The target, an acetyltransferase from Actinomycetes: MDLTISRVAWDDDDATSLRAAQRAELDLRYCGDTEPGAKPTAADMAAFLVARDADGTPVGCGGIRPLGDRGDGTPWAELKRMYVVPAVRGTGVATAVLRALEETARELGVVDLVLETGPEQPDAMRFYVREGWTEIPRFGAYADSEGSRCYALTLA

The starting design, a minibinder of 94 residues: EEFSGRYPLAGGATLDIRFSVDDDEDPKLELEANRDVSLSAARRAMEDFRAEMRAAGSRLARYSKKMRELFFAALVKKMLRRQAARGGKGLRLN

Folding the sequences together gives this model.
């Protein structure tokens, strides 16, 4: 599949449409919005990426929310709103988006990437492990979120 | 406070789009399809729907961005229901 992955504004029409699709899918899995912590905003996000197919149709996305420096000074950031539409799952789009996010984070000076996924997302858990991420203790707003599974990757 | 369109697609498929805004409610969008539609064909029909709303001078055209969001939400729900009925696979992420 030919993909074009572009850095876009948070309020880009394709970005907002993909985030609406993600919200709709999560609502089918959970009763209401149970996301811990504050929702991402344009001001929070250092980057947002959209993957489009050869027809220009948005098929995947994800964003990078800086978390500042860890106690030892290490810059870290969270991946948020990682999503691939159902029609293109199993085609390598998720891997392409993830690698683009990792490269973008590296360019931004981020050293540690982290993310959280919920208990009803076993495919996501397997995916991140396959892609080289390691499970870590729950962090930030997720520390008290029973069932949340958290993963990390050091970019060097 | 309502705009509707029917869009013939390849393979004998049709997509019906209805978008409405009531005085005291959030906008609503409904999709109906007589068979599976591809993501790209559905997107193209949605863009035609937007253009037709604007050309008709509908006051609903001011909600064009919200209409797009609701369209993608509705489309994804249909895809997931059909995949679940067939035991379909896919990677769902955070």
């Amino acid at each position: 599949m030919d993909l074009t992955i572009s850095r876009v504004a948070w309020d880009d029409d394709d970005a907002t449409s993909l985030r609406a699709a993600q919200r709709a899918e999560l609502d089918l899995r959970y009763c209401g919005d149970t996301e811990p912590g504050a929702k991402p905003t344009a001001a929070d996000m250092a980057a947002f990426l959209v993957a489009r197919d050869a027809d220009g149709t948005p098929v995947g996305c994800g964003g990078i929310r800086p978390l500042g420096d860890r106690g030892d000074g290490t810059p870290w950031a969270e991946l948020k709103r990682m999503y691939v539409v159902p029609a293109v799952r199993g085609t390598g789009v998720a891997t392409a988006v993830l690698r683009a996010l990792e490269e973008t984070a590296r360019e931004l000076g981020v050293v540690d990437l982290v993310l959280e996924t919920g208990p009803e997302q076993p495919d996501a858990m397997r995916f991140y492990v396959r892609e080289g991420w390691t499970e870590i203790p729950r962090f930030g707003a997720y520390a008290d979120s029973e069932g949340s599974r958290c993963y990390a990757l050091t970019l060097a | 406070e309502e705009f509707s369109g029917r869009y013939p697609l390849a393979g004998g498929a049709t997509l019906d789009i209805r978008f409405s805004v009531d005085d005291d409610e959030d906008p609503k969008l409904e999709l109906e399809a007589n068979r599976d539609v591809s993501l790209s064909a559905a997107r193209r029909a949605m863009e035609d729907f937007r253009a037709e709303m604007r050309a008709a001078g509908s006051r609903l055209a001011r909600y064009s961005k919200k209409m797009r969001e609701l369209f993608f939400a509705a489309l994804v729900k249909k895809m997931l229901r059909r995949q679940a009925a067939r035991g379909g696979k896919g990677l769902r992420l955070n």

The site on the target ran along a helix, from an acidic patch (Asp11, Asp13, Asp14), past Thr16 and Ser17, to a largely nonpolar stretch of Ala20, Ala21, Ala24 and Leu28. Beside it lay two target loops, one carrying Asp55, Thr57 and Pro58, the other Val85, Pro86 and Ala87. All structures and binding effects described here were computed, and none is an experimental finding.

The binder laid its second helix along the target helix, with Lys65 and Arg68 at the acidic end, followed by Glu69, Phe72, Val76, Lys77, Met79 and Leu80. Its first helix brought Leu39, Ser40 and Arg43 to the target's Asp55 loop. At its tail, Arg92 rested against target Arg89, and Leu93 against target Ala124 and Phe127. Each candidate was made by editing the best binder so far, called the parent sequence, and was compared with it.

The first candidate combined Phe72 to Trp, Lys77 to Leu and Leu91 to Ala, and was predicted to bind better. Trp72 kept the old ring's contacts with target Ser17 and Pro58 and extended to Thr57. Leu77 met target Ala24 and Leu28 as the lysine had, but without bringing a charge to that nonpolar surface. In the tail, Ala91 made a backbone hydrogen bond to target Arg89, which the leucine had only grazed. Binder Arg68 lost its hydrogen bond to the backbone of target Asp13. Each edit had a plausible benefit, so none could be credited alone. All three were carried into the new parent sequence.

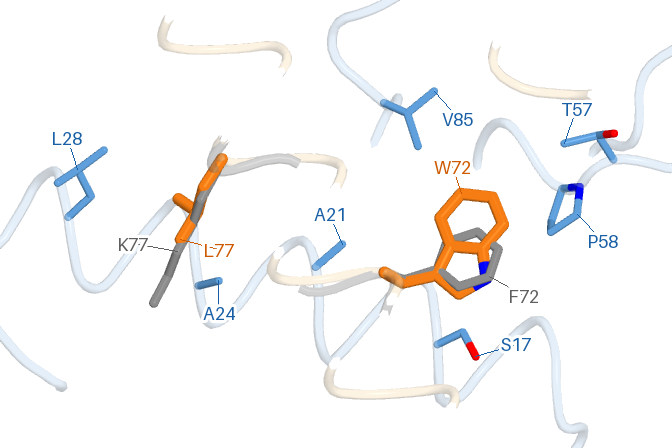
Phe72 to Trp and Lys77 to Leu, with old side chains in gray, new ones in orange, and target residues including Ser17, Ala24, Leu28, Thr57 and Pro58 in blue. Throughout, dashed lines are the polar contacts of just the one model drawn; the description keeps to bonds found in a majority of the models.

Arg43 to Lys, Arg92 to Lys and Leu93 to Phe gave a candidate predicted to bind worse. Lys43 lay against target Thr57 and Pro58 but lacked the arginine's hydrogen bond to the Asp55 backbone. In the parent sequence the tail had shifted, so that Arg92 formed a salt bridge with target Glu25 and Leu93 sat among target Met82, Ala124 and Phe127. Here the salt bridge disappeared, and Phe93 moved to target Glu25, Arg29 and Arg89, exchanging nonpolar neighbors for charged ones. Any of these changes could have contributed.

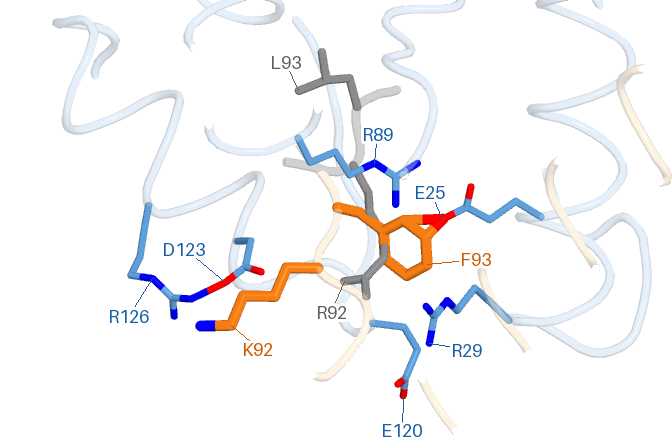
Leu93 to Phe and Arg92 to Lys, with the old binder laid onto the new pose, near target Glu25, Arg29, Arg89 and Asp123.

Pairing Arg43 to Lys with Leu77 to Met also made predicted binding worse. Lys43 again gave up the hydrogen bond to target Asp55, while Met77 kept the leucine's partners, target Ala24 and Leu28. The missing bond was the more visible change, but methionine is more flexible than leucine and may have cost more to hold in place.

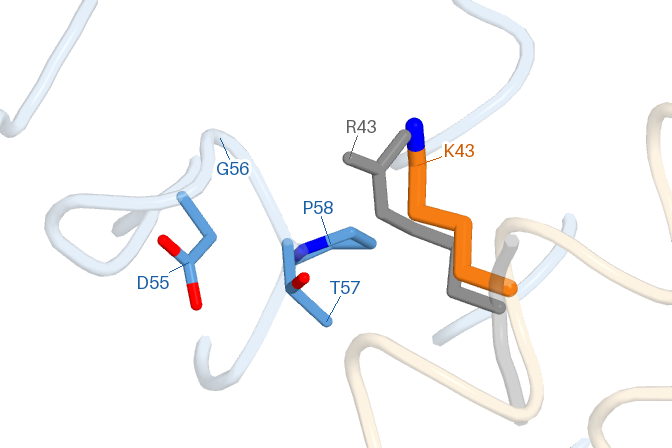
Arg43 to Lys beside target Asp55, Gly56, Thr57 and Pro58.

A candidate carrying Arg18 to Thr, Val76 to Ile and Gln83 to Leu was predicted to bind worse. Binder position 18, on a strand, had no lasting contact with the target, and position 83 only brushed it. Ile76 added target Val85 to the valine's contacts with Ala21 and Pro86, and binder Arg43 gained a salt bridge with target Asp14, but Trp72 came away from target Thr57. The extra carbon may have nudged the neighboring ring, a reminder that added contacts need not improve a fit.

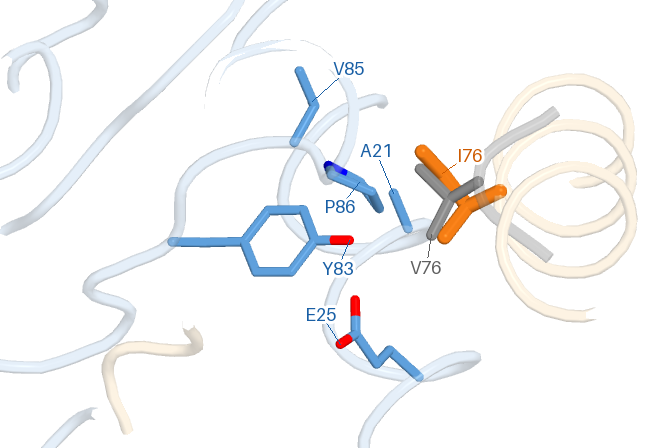
Val76 to Ile among target Ala21, Val85 and Pro86.

With Leu39 to Phe, Glu69 to Leu and Leu93 to Val, the binder was predicted to bind far worse. Phe39 left target Thr57 for Val85 and Ala87, and the shorter Val93 retained only target Phe127. Leu69 still covered target Thr16 and Ala20, but nearby Lys65 lost its bonds to target Asp11 and Asp13, and Trp72 lost target Thr57. Although Arg43 gained a salt bridge with target Asp14, losses at unedited positions suggested that the second helix sat differently.

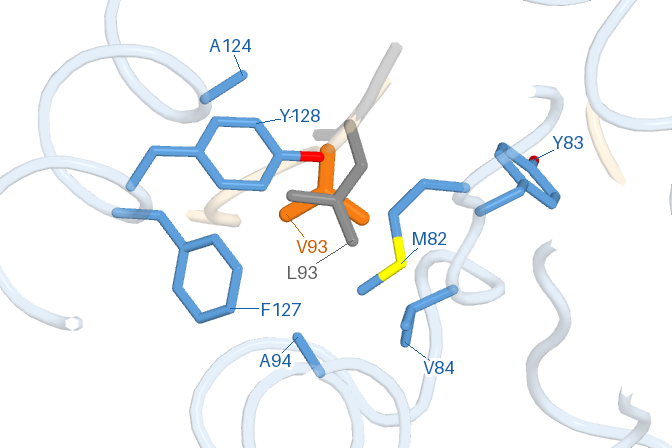
Leu93 to Val near target Met82, Ala124 and Phe127.

Lys65 to Arg and Ala73 to Leu came next, and predicted binding was far worse. Lys65 had hydrogen-bonded to the backbone of target Asp11 and paired with Asp13, while Ala73 had sat just within reach of target Ala20, Ala21 and Ala24. This candidate could not be placed reliably on the target, so its contacts offered no explanation. Leucine may have been too bulky between the helices, or arginine may have kept the charge but missed the geometry.

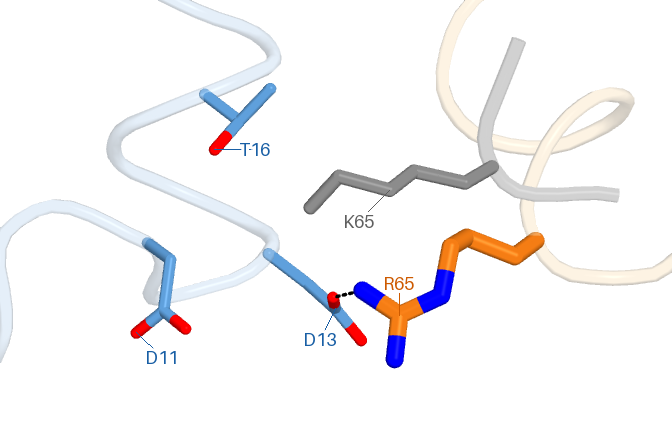
Lys65 to Arg with target Asp11, Asp13 and Thr16.

The candidate with Arg43 to Lys, Arg44 to Tyr and Lys89 to Tyr was predicted to bind worse. This time Lys43 preserved both the hydrogen bond to target Asp55 and the contact with Thr57. Tyr44 added its own bond to the target's Asp55 backbone, and Tyr89 skimmed target Asp123 as the lysine had. The contacts did not explain the result.

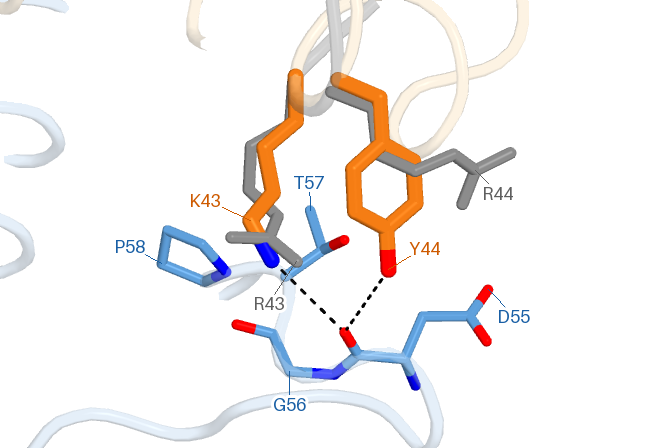
Arg43 to Lys and Arg44 to Tyr along the target loop from Asp55 to Pro58.

Arg43 to Trp, Leu77 to Met and Arg92 to Met together made predicted binding far worse. Trp43 leaned on target Thr57 and Pro58 without bonding to Asp55, and Met77 kept the same neighbors as the leucine. Met92 reached target Phe127 and made a backbone hydrogen bond to Arg89, but could not replace the salt bridge with Glu25. Removing two positive charges near acidic target residues may have outweighed the contacts gained elsewhere by binder Arg68 and Trp72.

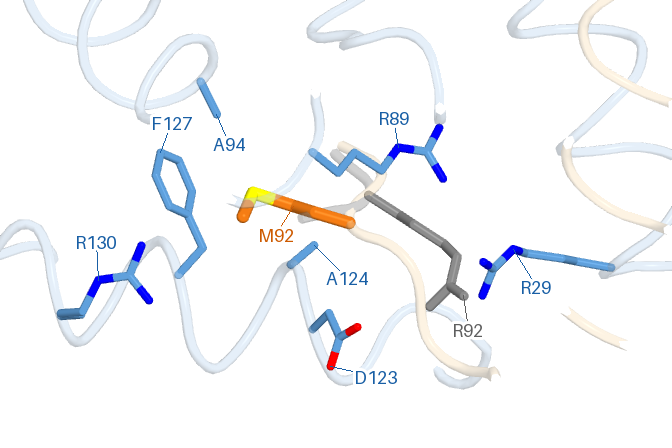
Arg92 to Met near target Arg29, Arg89, Asp123 and Phe127.

Another candidate took Trp72 to Leu, Leu77 to Asp and Lys89 to Asn, and was predicted to bind far worse. No dependable bound arrangement emerged. Judging from the parent sequence, leucine would have covered less of target Ser17, Thr57 and Pro58 than tryptophan, and aspartate would have put a strongly hydrated charge against target Ala24 and Leu28. Binder Lys89 had little contact to lose.

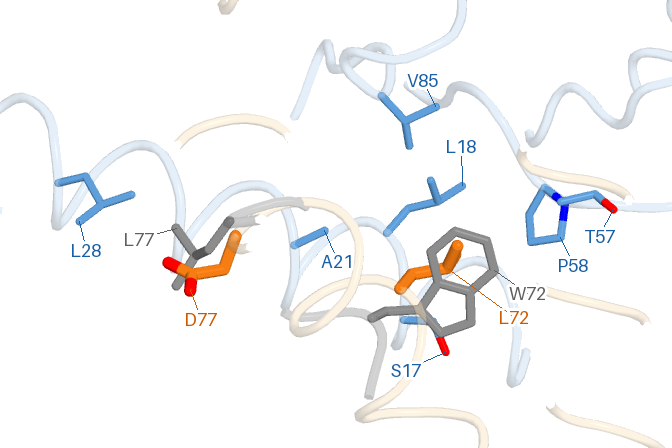
Trp72 to Leu and Leu77 to Asp with target Ser17, Leu28, Thr57 and Pro58.

For Leu39 to Arg, Arg68 to Lys and Leu93 to Met, the prediction was again far worse binding. The binder's position was uncertain, leaving only the old contacts as a guide: Leu39 against target Thr57, Arg68 paired with target Asp14, and Leu93 in the target's Met82 patch. Both helices and the tail had been altered at once, so the cause could not be located.

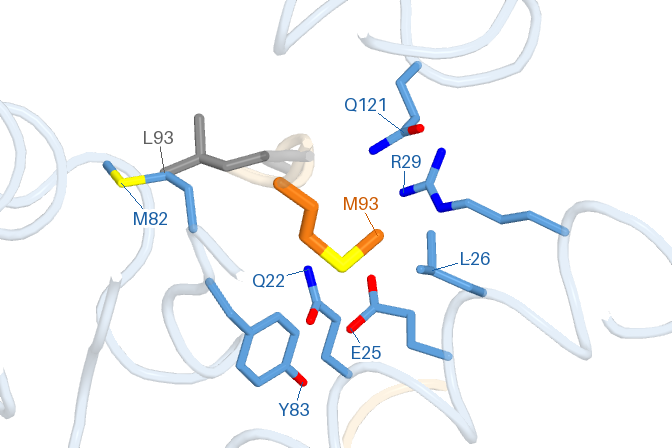
Leu93 to Met with target Glu25, Leu26, Met82, Tyr83 and Gln121.

Lys65 to Tyr, Glu69 to Tyr and Arg92 to Asn produced a candidate predicted to bind far worse. It had no trustworthy placement, but the edits removed the charges that had paired with target Asp13 and Glu25. They also put large rings on successive turns of the binder helix, where room near target Thr16 and Ala20 may have been limited.

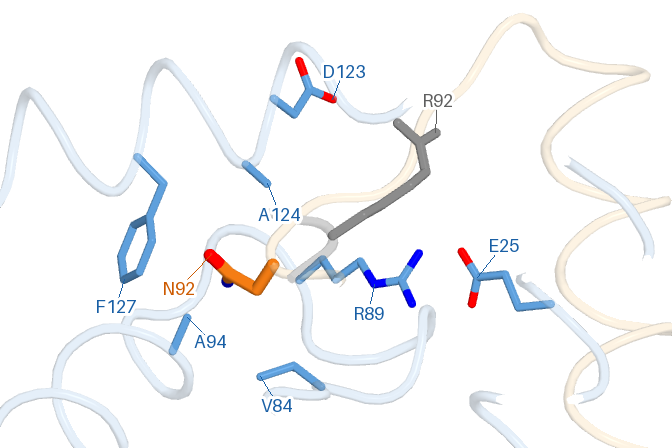
Arg92 to Asn with target Glu25, Arg89, Asp123 and Ala124.

After Gln83 to Val and Leu93 to Glu, the binder was predicted to bind worse. Neither new side chain held on to the target, though Arg68 recovered its hydrogen bond to target Asp13. Gln83 had been marginal, whereas Leu93 had contacted target Met82, Ala124 and Phe127 and made a backbone hydrogen bond to Gln121. Offering a charge to that nonpolar patch seemed the likelier cause.

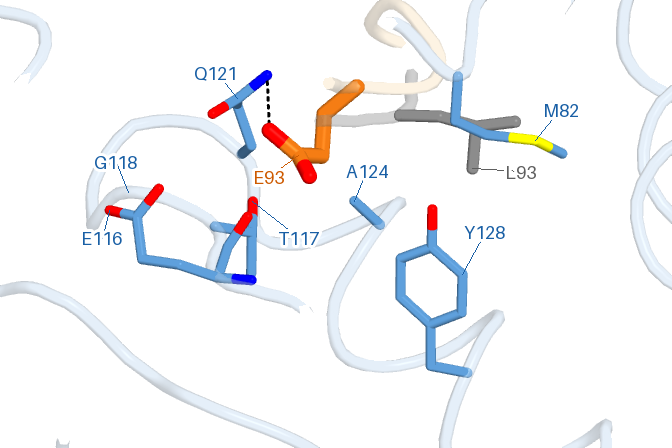
Leu93 to Glu near target Met82, Gln121 and Ala124.

The combination of Glu69 to Tyr, Trp72 to Leu and Val76 to Ile was predicted to bind far worse. These positions formed the middle of the binder's contact face, over target Thr16, Ser17, Ala20 and Ala21. The new complex was too uncertain to interpret, but shrinking the central residue while enlarging those on either side plausibly spoiled the match in shape.

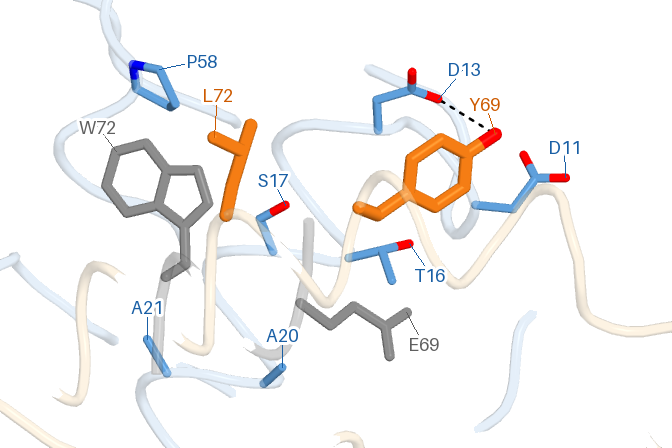
Trp72 to Leu and Glu69 to Tyr with target Thr16, Ser17, Ala20 and Pro58.

Gly90 to Arg with Leu93 to Val left predicted binding about the same. Arg90 made a backbone hydrogen bond to target Arg89. Val93 kept the backbone bond to target Gln121 and settled against Glu25, Leu26 and Tyr83, while binder Arg92 came close to the like charge of target Arg130. The tail apparently had more than one comparable way to lie. The parent sequence was retained.

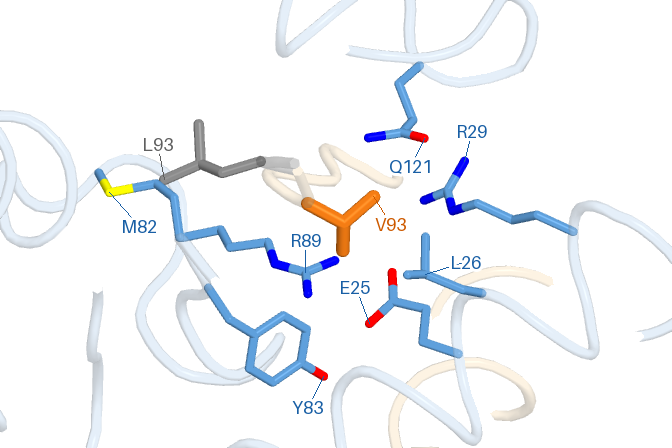
Leu93 to Val among target Glu25, Leu26, Tyr83 and Gln121.

A candidate with Lys65 to Ala, Val76 to Ile and Gln83 to Leu was predicted to bind far worse. Ala65 could not reach target Asp11 or Asp13, and the other contact changes repeated those of the earlier candidate containing Ile76 and Leu83. That one had kept Lys65, carried Arg18 to Thr away from the interface, and suffered less. The comparison pointed to the lysine as an anchor at the acidic patch.

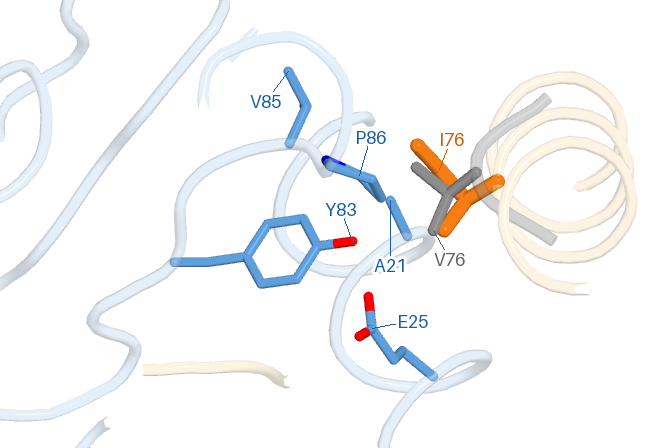
Val76 to Ile beside target Ala21, Glu25, Val85 and Pro86.

Glu69 to Ser and Met79 to Gln led to worse predicted binding. The short serine scarcely reached target Thr16 and Ala20, and Gln79 kept target Ala87 but lost Pro86. Binder Lys65 also lost its salt bridge with target Asp13, as it had in the candidate containing Leu69. Glu69 may therefore have helped position the lysine, one helical turn away.

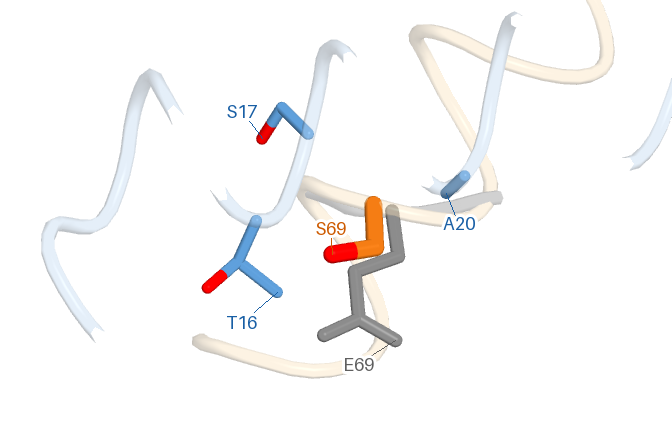
Glu69 to Ser facing target Thr16, Ser17 and Ala20.

With Arg43 to His and Lys89 to His, the candidate was predicted to bind better. His43 exchanged the hydrogen bond to target Asp55 for one to Thr57, and lay against both Thr57 and Pro58. His89 made no lasting contact, where the lysine had brushed target Asp123. Lysine and tryptophan at position 43 had also reached target Pro58, so the compact ring and its new hydrogen bond seemed a likelier benefit than that contact alone, although the two edits were never separated. Both were kept.

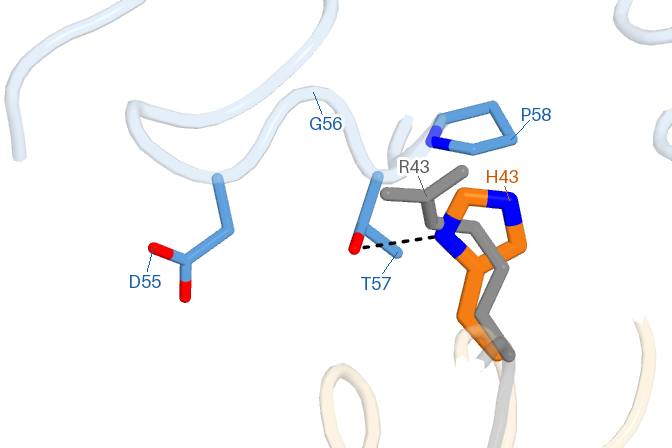
Arg43 to His beside target Asp55, Gly56, Thr57 and Pro58.

That candidate was the best overall and was predicted to bind better than the starting design, with a confidently modelled interface. It carried Arg43 to His, Phe72 to Trp, Lys77 to Leu, Lys89 to His and Leu91 to Ala.

Its sequence: EEFSGRYPLAGGATLDIRFSVDDDEDPKLELEANRDVSLSAAHRAMEDFRAEMRAAGSRLARYSKKMRELFWAALVLKMLRRQAARGGHGARLN

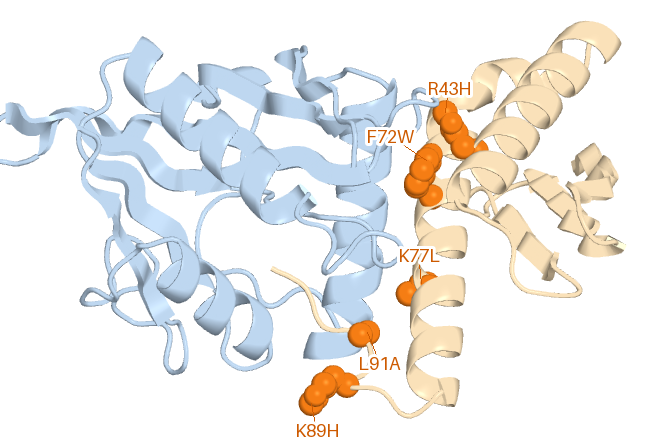
The whole final complex, with the target in pale blue, the binder in pale orange, and side chains that differ from the start as orange spheres.

For this target, the predictions favored an interface carried by the binder's second helix, with each preference inferred from edits made in groups. Lys65 suited the target's acidic patch, accompanied by Arg68 and Glu69. Farther along, the favored binder face was nonpolar and closely sized: a broad aromatic ring at 72, a small alanine at 73, valine at 76 and leucine at 77, backed by Met79 and the never-edited Leu80. On the first helix, the predictions favored keeping Leu39 and placing a compact, hydrogen-bonding histidine at 43. The tail was more adaptable, but did best with Arg92 and an aliphatic residue at 93. The changes to avoid were replacing Lys65 or Glu69, shrinking Trp72, adding bulk at 73 or 76, using lysine or tryptophan at 43, and putting a negative charge at 77 or 93.